Client: The target is a CRISPR-associated protein of the Csx3 family: MKEDVLFELEEKEKYTILSFRMEKNLVPSALYNLSPPNVNTRKGLILNGRGPIWLYAFLVHFYHPTPFLAVYDPRVGAVVIASHVPEFRPGDVLDIYLGEG

The starting binder is a nanobody: QVQLQESGGGLVQPGGSLRLSCAASGFTIYDHAMYWVRQAPEKGLEWVSTILPRSGITYYKDSVKGRFTVSRDNAKNTLYLQMNSLKPEDAAQYYCAKKAPGFLSIVGKVPEAYYRGQGTQVTVSS

This is the structural model for those sequences.
Amino acid sequence: MKEDVLFELEEKEKYTILSFRMEKNLVPSALYNLSPPNVNTRKGLILNGRGPIWLYAFLVHFYHPTPFLAVYDPRVGAVVIASHVPEFRPGDVLDIYLGEG
Amino acid sequence: QVQLQESGGGLVQPGGSLRLSCAASGFTIYDHAMYWVRQAPEKGLEWVSTILPRSGITYYKDSVKGRFTVSRDNAKNTLYLQMNSLKPEDAAQYYCAKKAPGFLSIVGKVPEAYYRGQGTQVTVSS
């Protein structure tokens, strides 16, 4: 039961933060067994972690059913990637600070 | 308790400059997005600029880009707005603002819920 990607959920009043980290370099075949956690699908989701481009693409696709989905870039903020609600659209930057780590 | 106090407003001629200050207490401005917003008489609040926490990346309303510069002095816990090439349409009450906890705000818009001070008046007259 050694997981290549470690996930942590932090549910807030208006959104959920899904943080992830890896202790070593990830290879694409890790996606075969990747089981991202279930999230509250009534809230928007913010992805926060360091990882390869294809892991981010996988997670964005996996969590597309959430009301809105953003990825956190410490140089910018939480960038909305997808939205099913009129309040947000791709390219919006949410005023959220999660650190640089 | 969060407190913000704006100062530095005044009367200037078109093309003039002013530097606004916003003294903050009850929180560390380095760790929060900080906003400048303004309100002209009988108009709603208008977003002017945002500076992001830590990185200090800045965003500006299109009509003030190149004329206004937001900055901060973290040691004094103070936010600034340098306003150059002022125009009559810039005349307004200026406020600095911080998003209230638990609310979701978009950079480049007035936060849905925020703390602000009493504001400082900028008047531009020919």

Where do they meet?

Consultant: Mainly along the target's strand around Val93 and the loop after it. With each chain numbered sequentially, not by an antibody scheme, the binder's CDR3 residues Ser105 and Val107 pair backbone to backbone with target Asp95 and Val93. Binder Leu104 nestles among target Tyr15, Phe68, Phe88 and Ile96, binder Tyr35 hydrogen-bonds to Asp95, and CDR2 covers target Arg75, Val76 and Tyr97. All structures and outcomes here are computed, and none is confirmed by experiment.

Client: What does p.Lys99Leu do in CDR3?

Consultant: This mutant is predicted to bind worse than the start. Lysine rests against target Asp95, which leucine hardly reaches, and binder Leu104 loses contact with target Phe88. A positive charge probably suits that acidic neighbor.

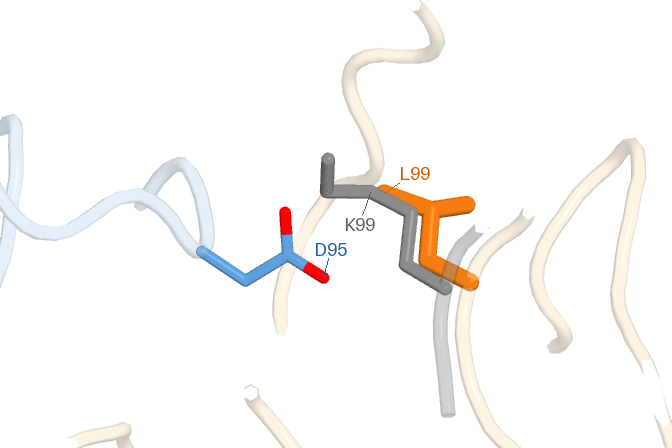
The p.Lys99Leu mutation beside target Asp95, with the old side chain gray, the new one orange and the target blue. These views use one predicted model apiece and draw its polar contacts as dashes; the description keeps to bonds found in a majority of the models.

Client: And p.Ser105Phe?

Consultant: It is computed to be unfavorable. Serine pairs its backbone with target Asp95, whereas the phenylalanine mutant cannot be placed reliably. The ring may be too bulky there.

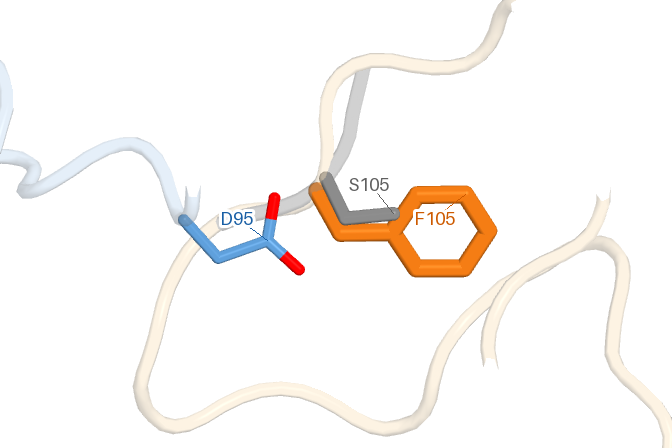
Target Asp95 is shown with p.Ser105Phe.

Client: What about p.Leu52Gln in CDR2?

Consultant: That is expected to hurt. Leucine lies against target Val76, while glutamine hydrogen-bonds to that residue's backbone. The polar bond apparently fails to repay the lost hydrophobic contact.

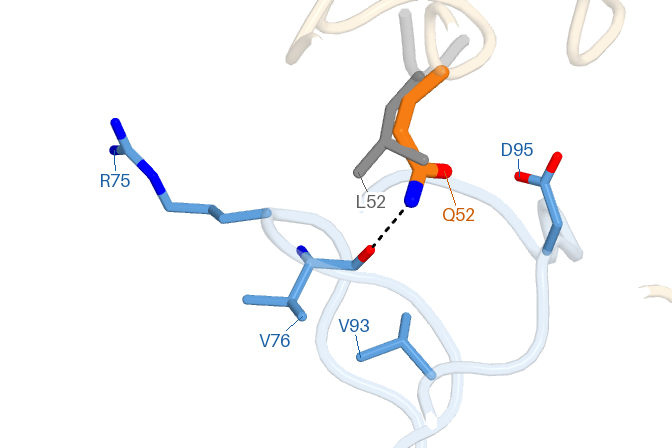
The p.Leu52Gln mutation with target Arg75, Val76, Val93 and Asp95.

Client: How does p.Leu52Phe + p.Tyr59His fare?

Consultant: The pair is predicted to bind worse. Binder residue 52 trades target Val76 for Gly77 and Asp95. The histidine sits against Val76 and bonds to its backbone, where tyrosine only grazes that residue. Neither mutation can be blamed alone.

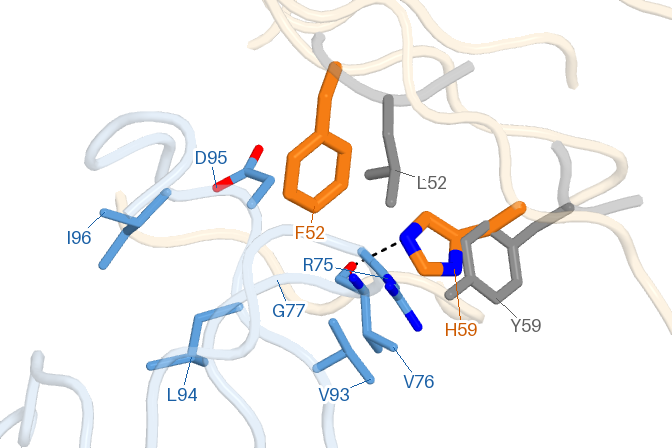
The p.Leu52Phe + p.Tyr59His pair amid target residues including Val76, Gly77 and Asp95.

Client: And p.Leu52Arg + p.Ile106Val?

Consultant: Together they are computed to be unfavorable. Arginine keeps the contact with target Val76, adding a salt bridge to Asp95 and hydrogen bonds to the backbone of Pro74, Val76 and Ile96. Valine, like isoleucine, touches target Phe88 and Asp92, and binder Glu112 gains a salt bridge to target Lys14. These gains don't explain the result, though burying a charge can be costly.

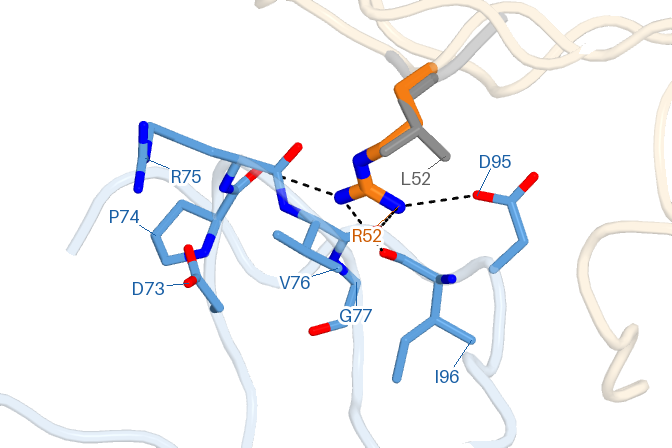
The p.Leu52Arg mutation with target residues including Pro74, Val76, Asp95 and Ile96.

Client: What happens with p.Arg54Lys + p.Tyr114Met?

Consultant: This mutant is predicted to bind better and becomes the running best. In CDR2, lysine still leans on target Tyr97 but lacks arginine's hydrogen bond to it. CDR3 residue 114 has no lasting target contact in either form. The contacts show neither why the pair gains nor which mutation is responsible.

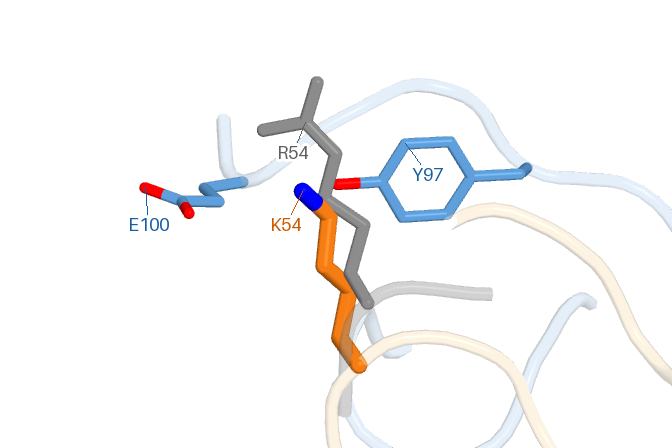
The p.Arg54Lys mutation beside target Tyr97 and Glu100.

Client: On that background, what does p.Ile57Arg do?

Consultant: It is expected to hurt badly. This CDR2 isoleucine rests on target Arg75, while arginine only brushes Arg75 and Val76, perhaps because like charges repel. Binder Ala33 and Leu52 gain contact with target Asp95, but binder Leu104 loses target Ile96.

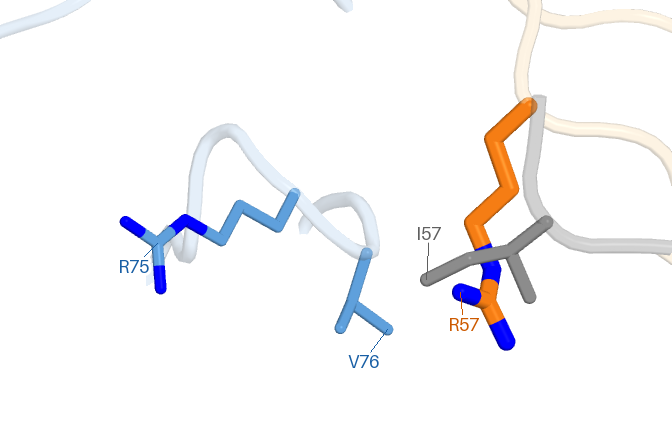
Target Arg75 and Val76 are shown with p.Ile57Arg.

Client: And p.Gly108Thr in CDR3?

Consultant: It is computed to be favorable and joins the running best. Neither residue holds a steady contact with the target, so there is no direct explanation. Threonine might restrain a loop that glycine leaves flexible.

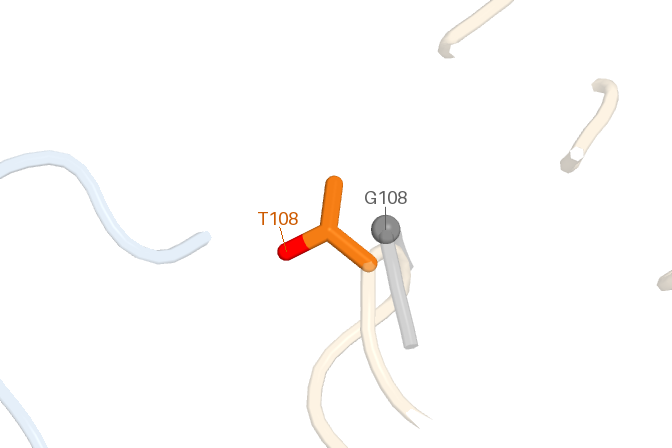
The p.Gly108Thr mutation, with no target residue near enough to draw.

Client: What about p.Tyr59Leu?

Consultant: That is expected to help, and it is carried forward. The CDR2 tyrosine skims target Val76 and Val93, leucine has no stable contact, and binder Lys54 comes away from target Tyr97. Those losses don't account for the gain; possibly a smaller side chain lets its neighbors settle.

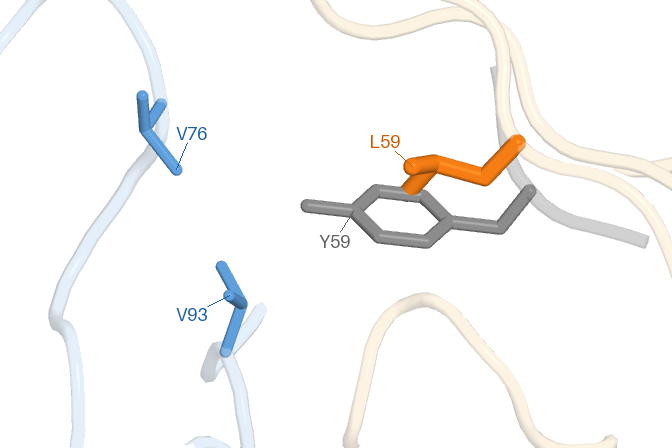
The p.Tyr59Leu mutation with target Val76 and Val93.

Client: How does p.Ala33Ile in CDR1 fare?

Consultant: It is predicted to bind far worse than the running best. Alanine just reaches target Asp95 and Tyr97, whereas isoleucine presses on Asp95 and the binder shifts. Binder Lys99 gains a salt bridge and Ser105 a backbone hydrogen bond to Asp95, but binder Tyr35 loses its bond there. The extra bulk seems to disturb that arrangement.

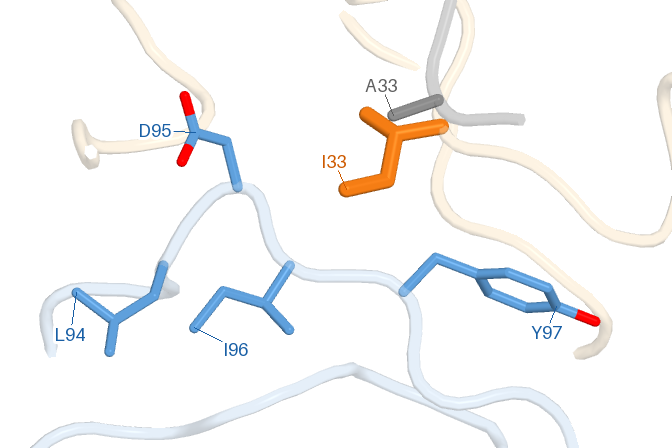
The p.Ala33Ile mutation with target Leu94, Asp95, Ile96 and Tyr97.

Client: And p.Asp31Asn?

Consultant: It is computed to be about neutral and is not kept. Neither side chain engages the target from this CDR1 position, so the charge seems to matter little.

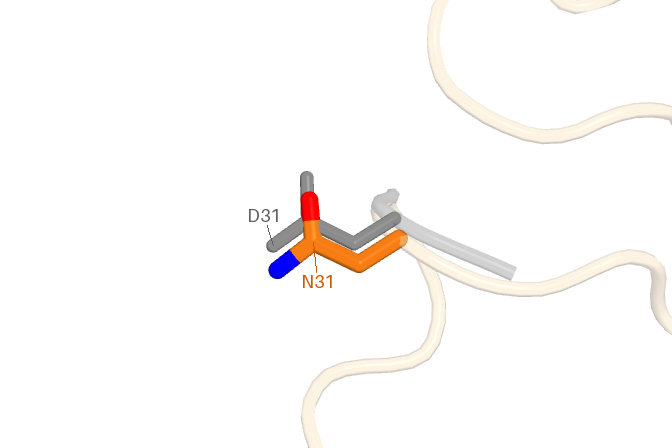
The p.Asp31Asn mutation, with no target residue within drawing range.

Client: What does p.Lys54Asn do?

Consultant: Predicted binding is essentially unchanged, and lysine stays. In the running best it only grazes target Glu100, and asparagine has no steady partner, so there appears to be little to lose.

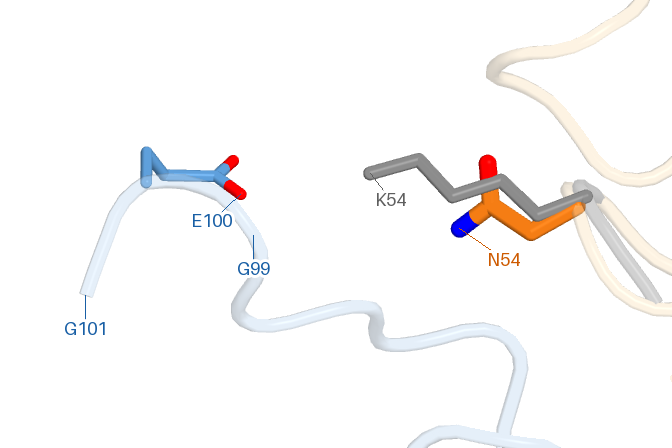
The p.Lys54Asn mutation with target Gly99, Glu100 and Gly101.

Client: What about p.Ser105Arg?

Consultant: It is computed to be strongly unfavorable. The backbone pairing with target Asp95 survives, but binder Pro53 moves from target Tyr97 to Val76, and binder Leu104 loses target Phe88. Binder Tyr35 and Lys54 gain packing against target Asp95 and Arg75, respectively. Accommodating the long side chain probably distorts the fit.

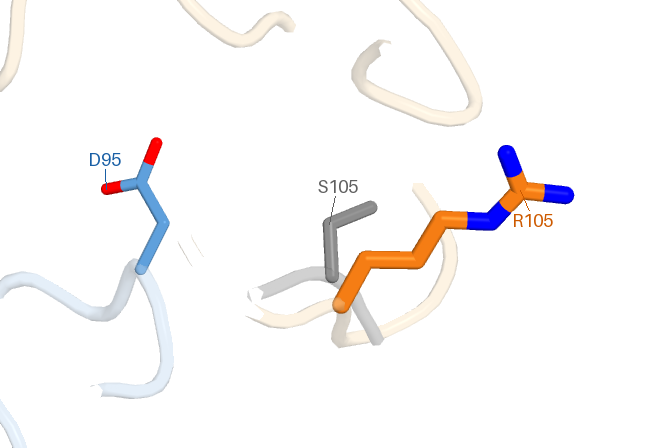
The p.Ser105Arg mutation beside target Asp95.

Client: And p.Ile57Lys?

Consultant: This one is expected to hurt. Isoleucine now touches target Arg75 and Val76 only lightly, and lysine loses even that. Binder Ser55 also stops resting on Arg75, although binder Tyr35 and Lys54 settle against target Asp95 and Tyr97. As with arginine here, charge repulsion is plausible.

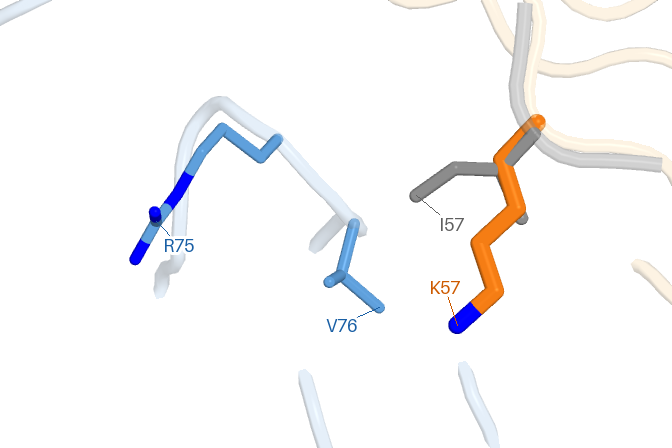
The p.Ile57Lys mutation with target Arg75 and Val76.

Client: How about p.Ile106Lys?

Consultant: The mutant is predicted to bind worse. Lysine keeps isoleucine's contacts with target Phe88 and Asp92, adding a salt bridge to Asp92 and a hydrogen bond to the Glu87 backbone. Binder Tyr35 also gains packing against target Asp95. The contacts alone don't explain the decline, but a branched hydrophobic side chain may suit the Phe88 ring better.

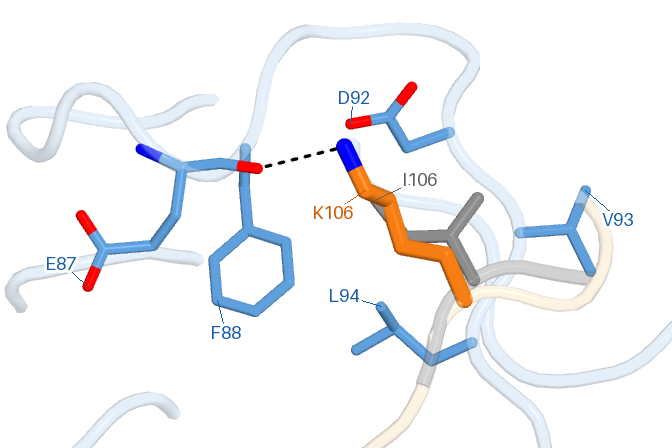
The p.Ile106Lys mutation with target residues including Glu87, Phe88 and Asp92.

Client: What happens with p.Ser105Ile?

Consultant: It is expected to hurt a great deal. Isoleucine retains serine's backbone bond to target Asp95 and also presses against that residue, so no lost contact explains it. With phenylalanine and arginine also unfavorable, the position probably needs a small side chain.

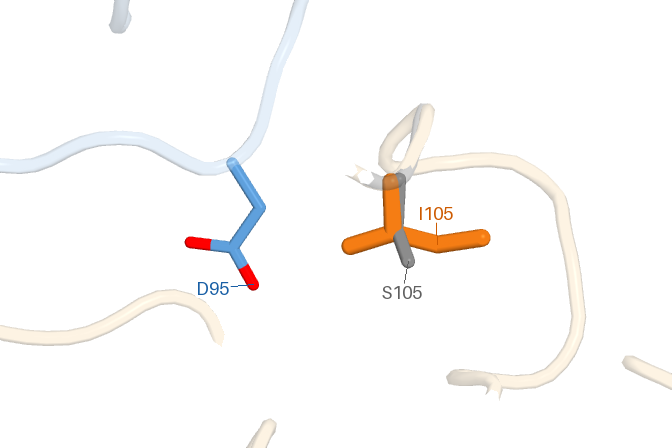
Target Asp95 is shown with p.Ser105Ile.

Client: And p.Met34Ile in CDR1?

Consultant: It is computed to make little difference, so methionine remains. Neither residue makes a lasting contact with the target.

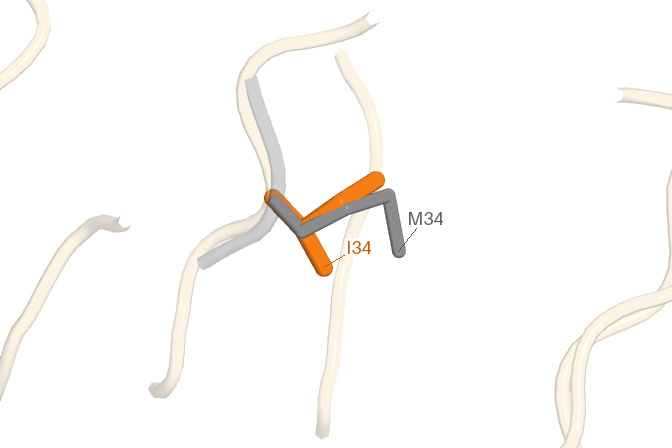
The p.Met34Ile mutation, with no target residue close enough to show.

Client: What does p.Ala33Leu do?

Consultant: It is predicted to bind worse. Leucine lies against target Asp95, which alanine scarcely meets. As with isoleucine, binder Lys99 and Ser105 gain polar contacts to Asp95 while binder Tyr35 loses its hydrogen bond, suggesting that alanine leaves room for that bond.

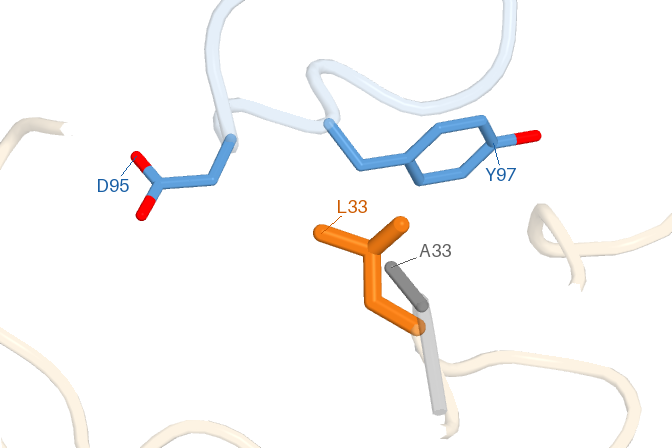
The p.Ala33Leu mutation beside target Asp95 and Tyr97.

Client: Which design comes out best overall?

Consultant: The one carrying p.Arg54Lys + p.Tyr59Leu + p.Gly108Thr + p.Tyr114Met, which has a confidently modelled interface and is predicted to bind far better than the start: QVQLQESGGGLVQPGGSLRLSCAASGFTIYDHAMYWVRQAPEKGLEWVSTILPKSGITLYKDSVKGRFTVSRDNAKNTLYLQMNSLKPEDAAQYYCAKKAPGFLSIVTKVPEAMYRGQGTQVTVSS

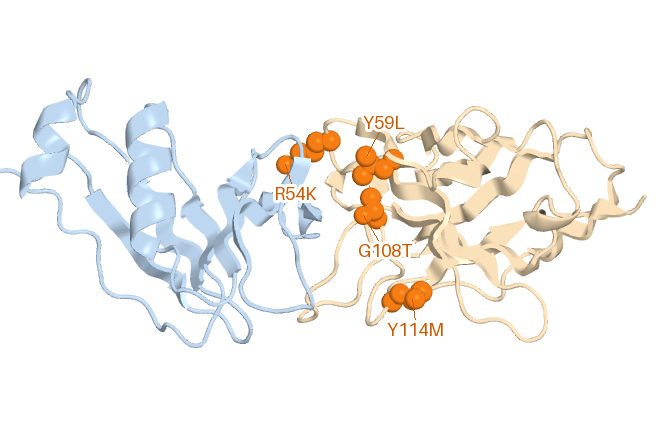
The whole final complex, with the target pale blue, the binder pale orange and the side chains that differ from the start as orange spheres.

Client: So what does this target want from a binder?

Consultant: The predictions favor a CDR3 whose Ser105 and Val107 pair with the backbone of target Asp95 and Val93. They favor hydrophobic side chains alongside: binder Leu104 among target Tyr15, Phe68, Phe88, Leu94 and Ile96, and binder Ile106 against Phe88 and Asp92. Target Asp95 is best met by a hydrogen-bonding Tyr35 and a positive Lys99. In CDR2, nonpolar Leu52 and Pro53 cover target Val76 and Tyr97, while Ser55 bonds to the backbone of target Arg75.

They disfavor bulk at binder positions 33 and 105, positive charge at 57 and 106, and replacing Leu52 with a polar residue, even when new hydrogen bonds or salt bridges appear. The computed gains come from positions at the rim or out of contact, with the core left intact.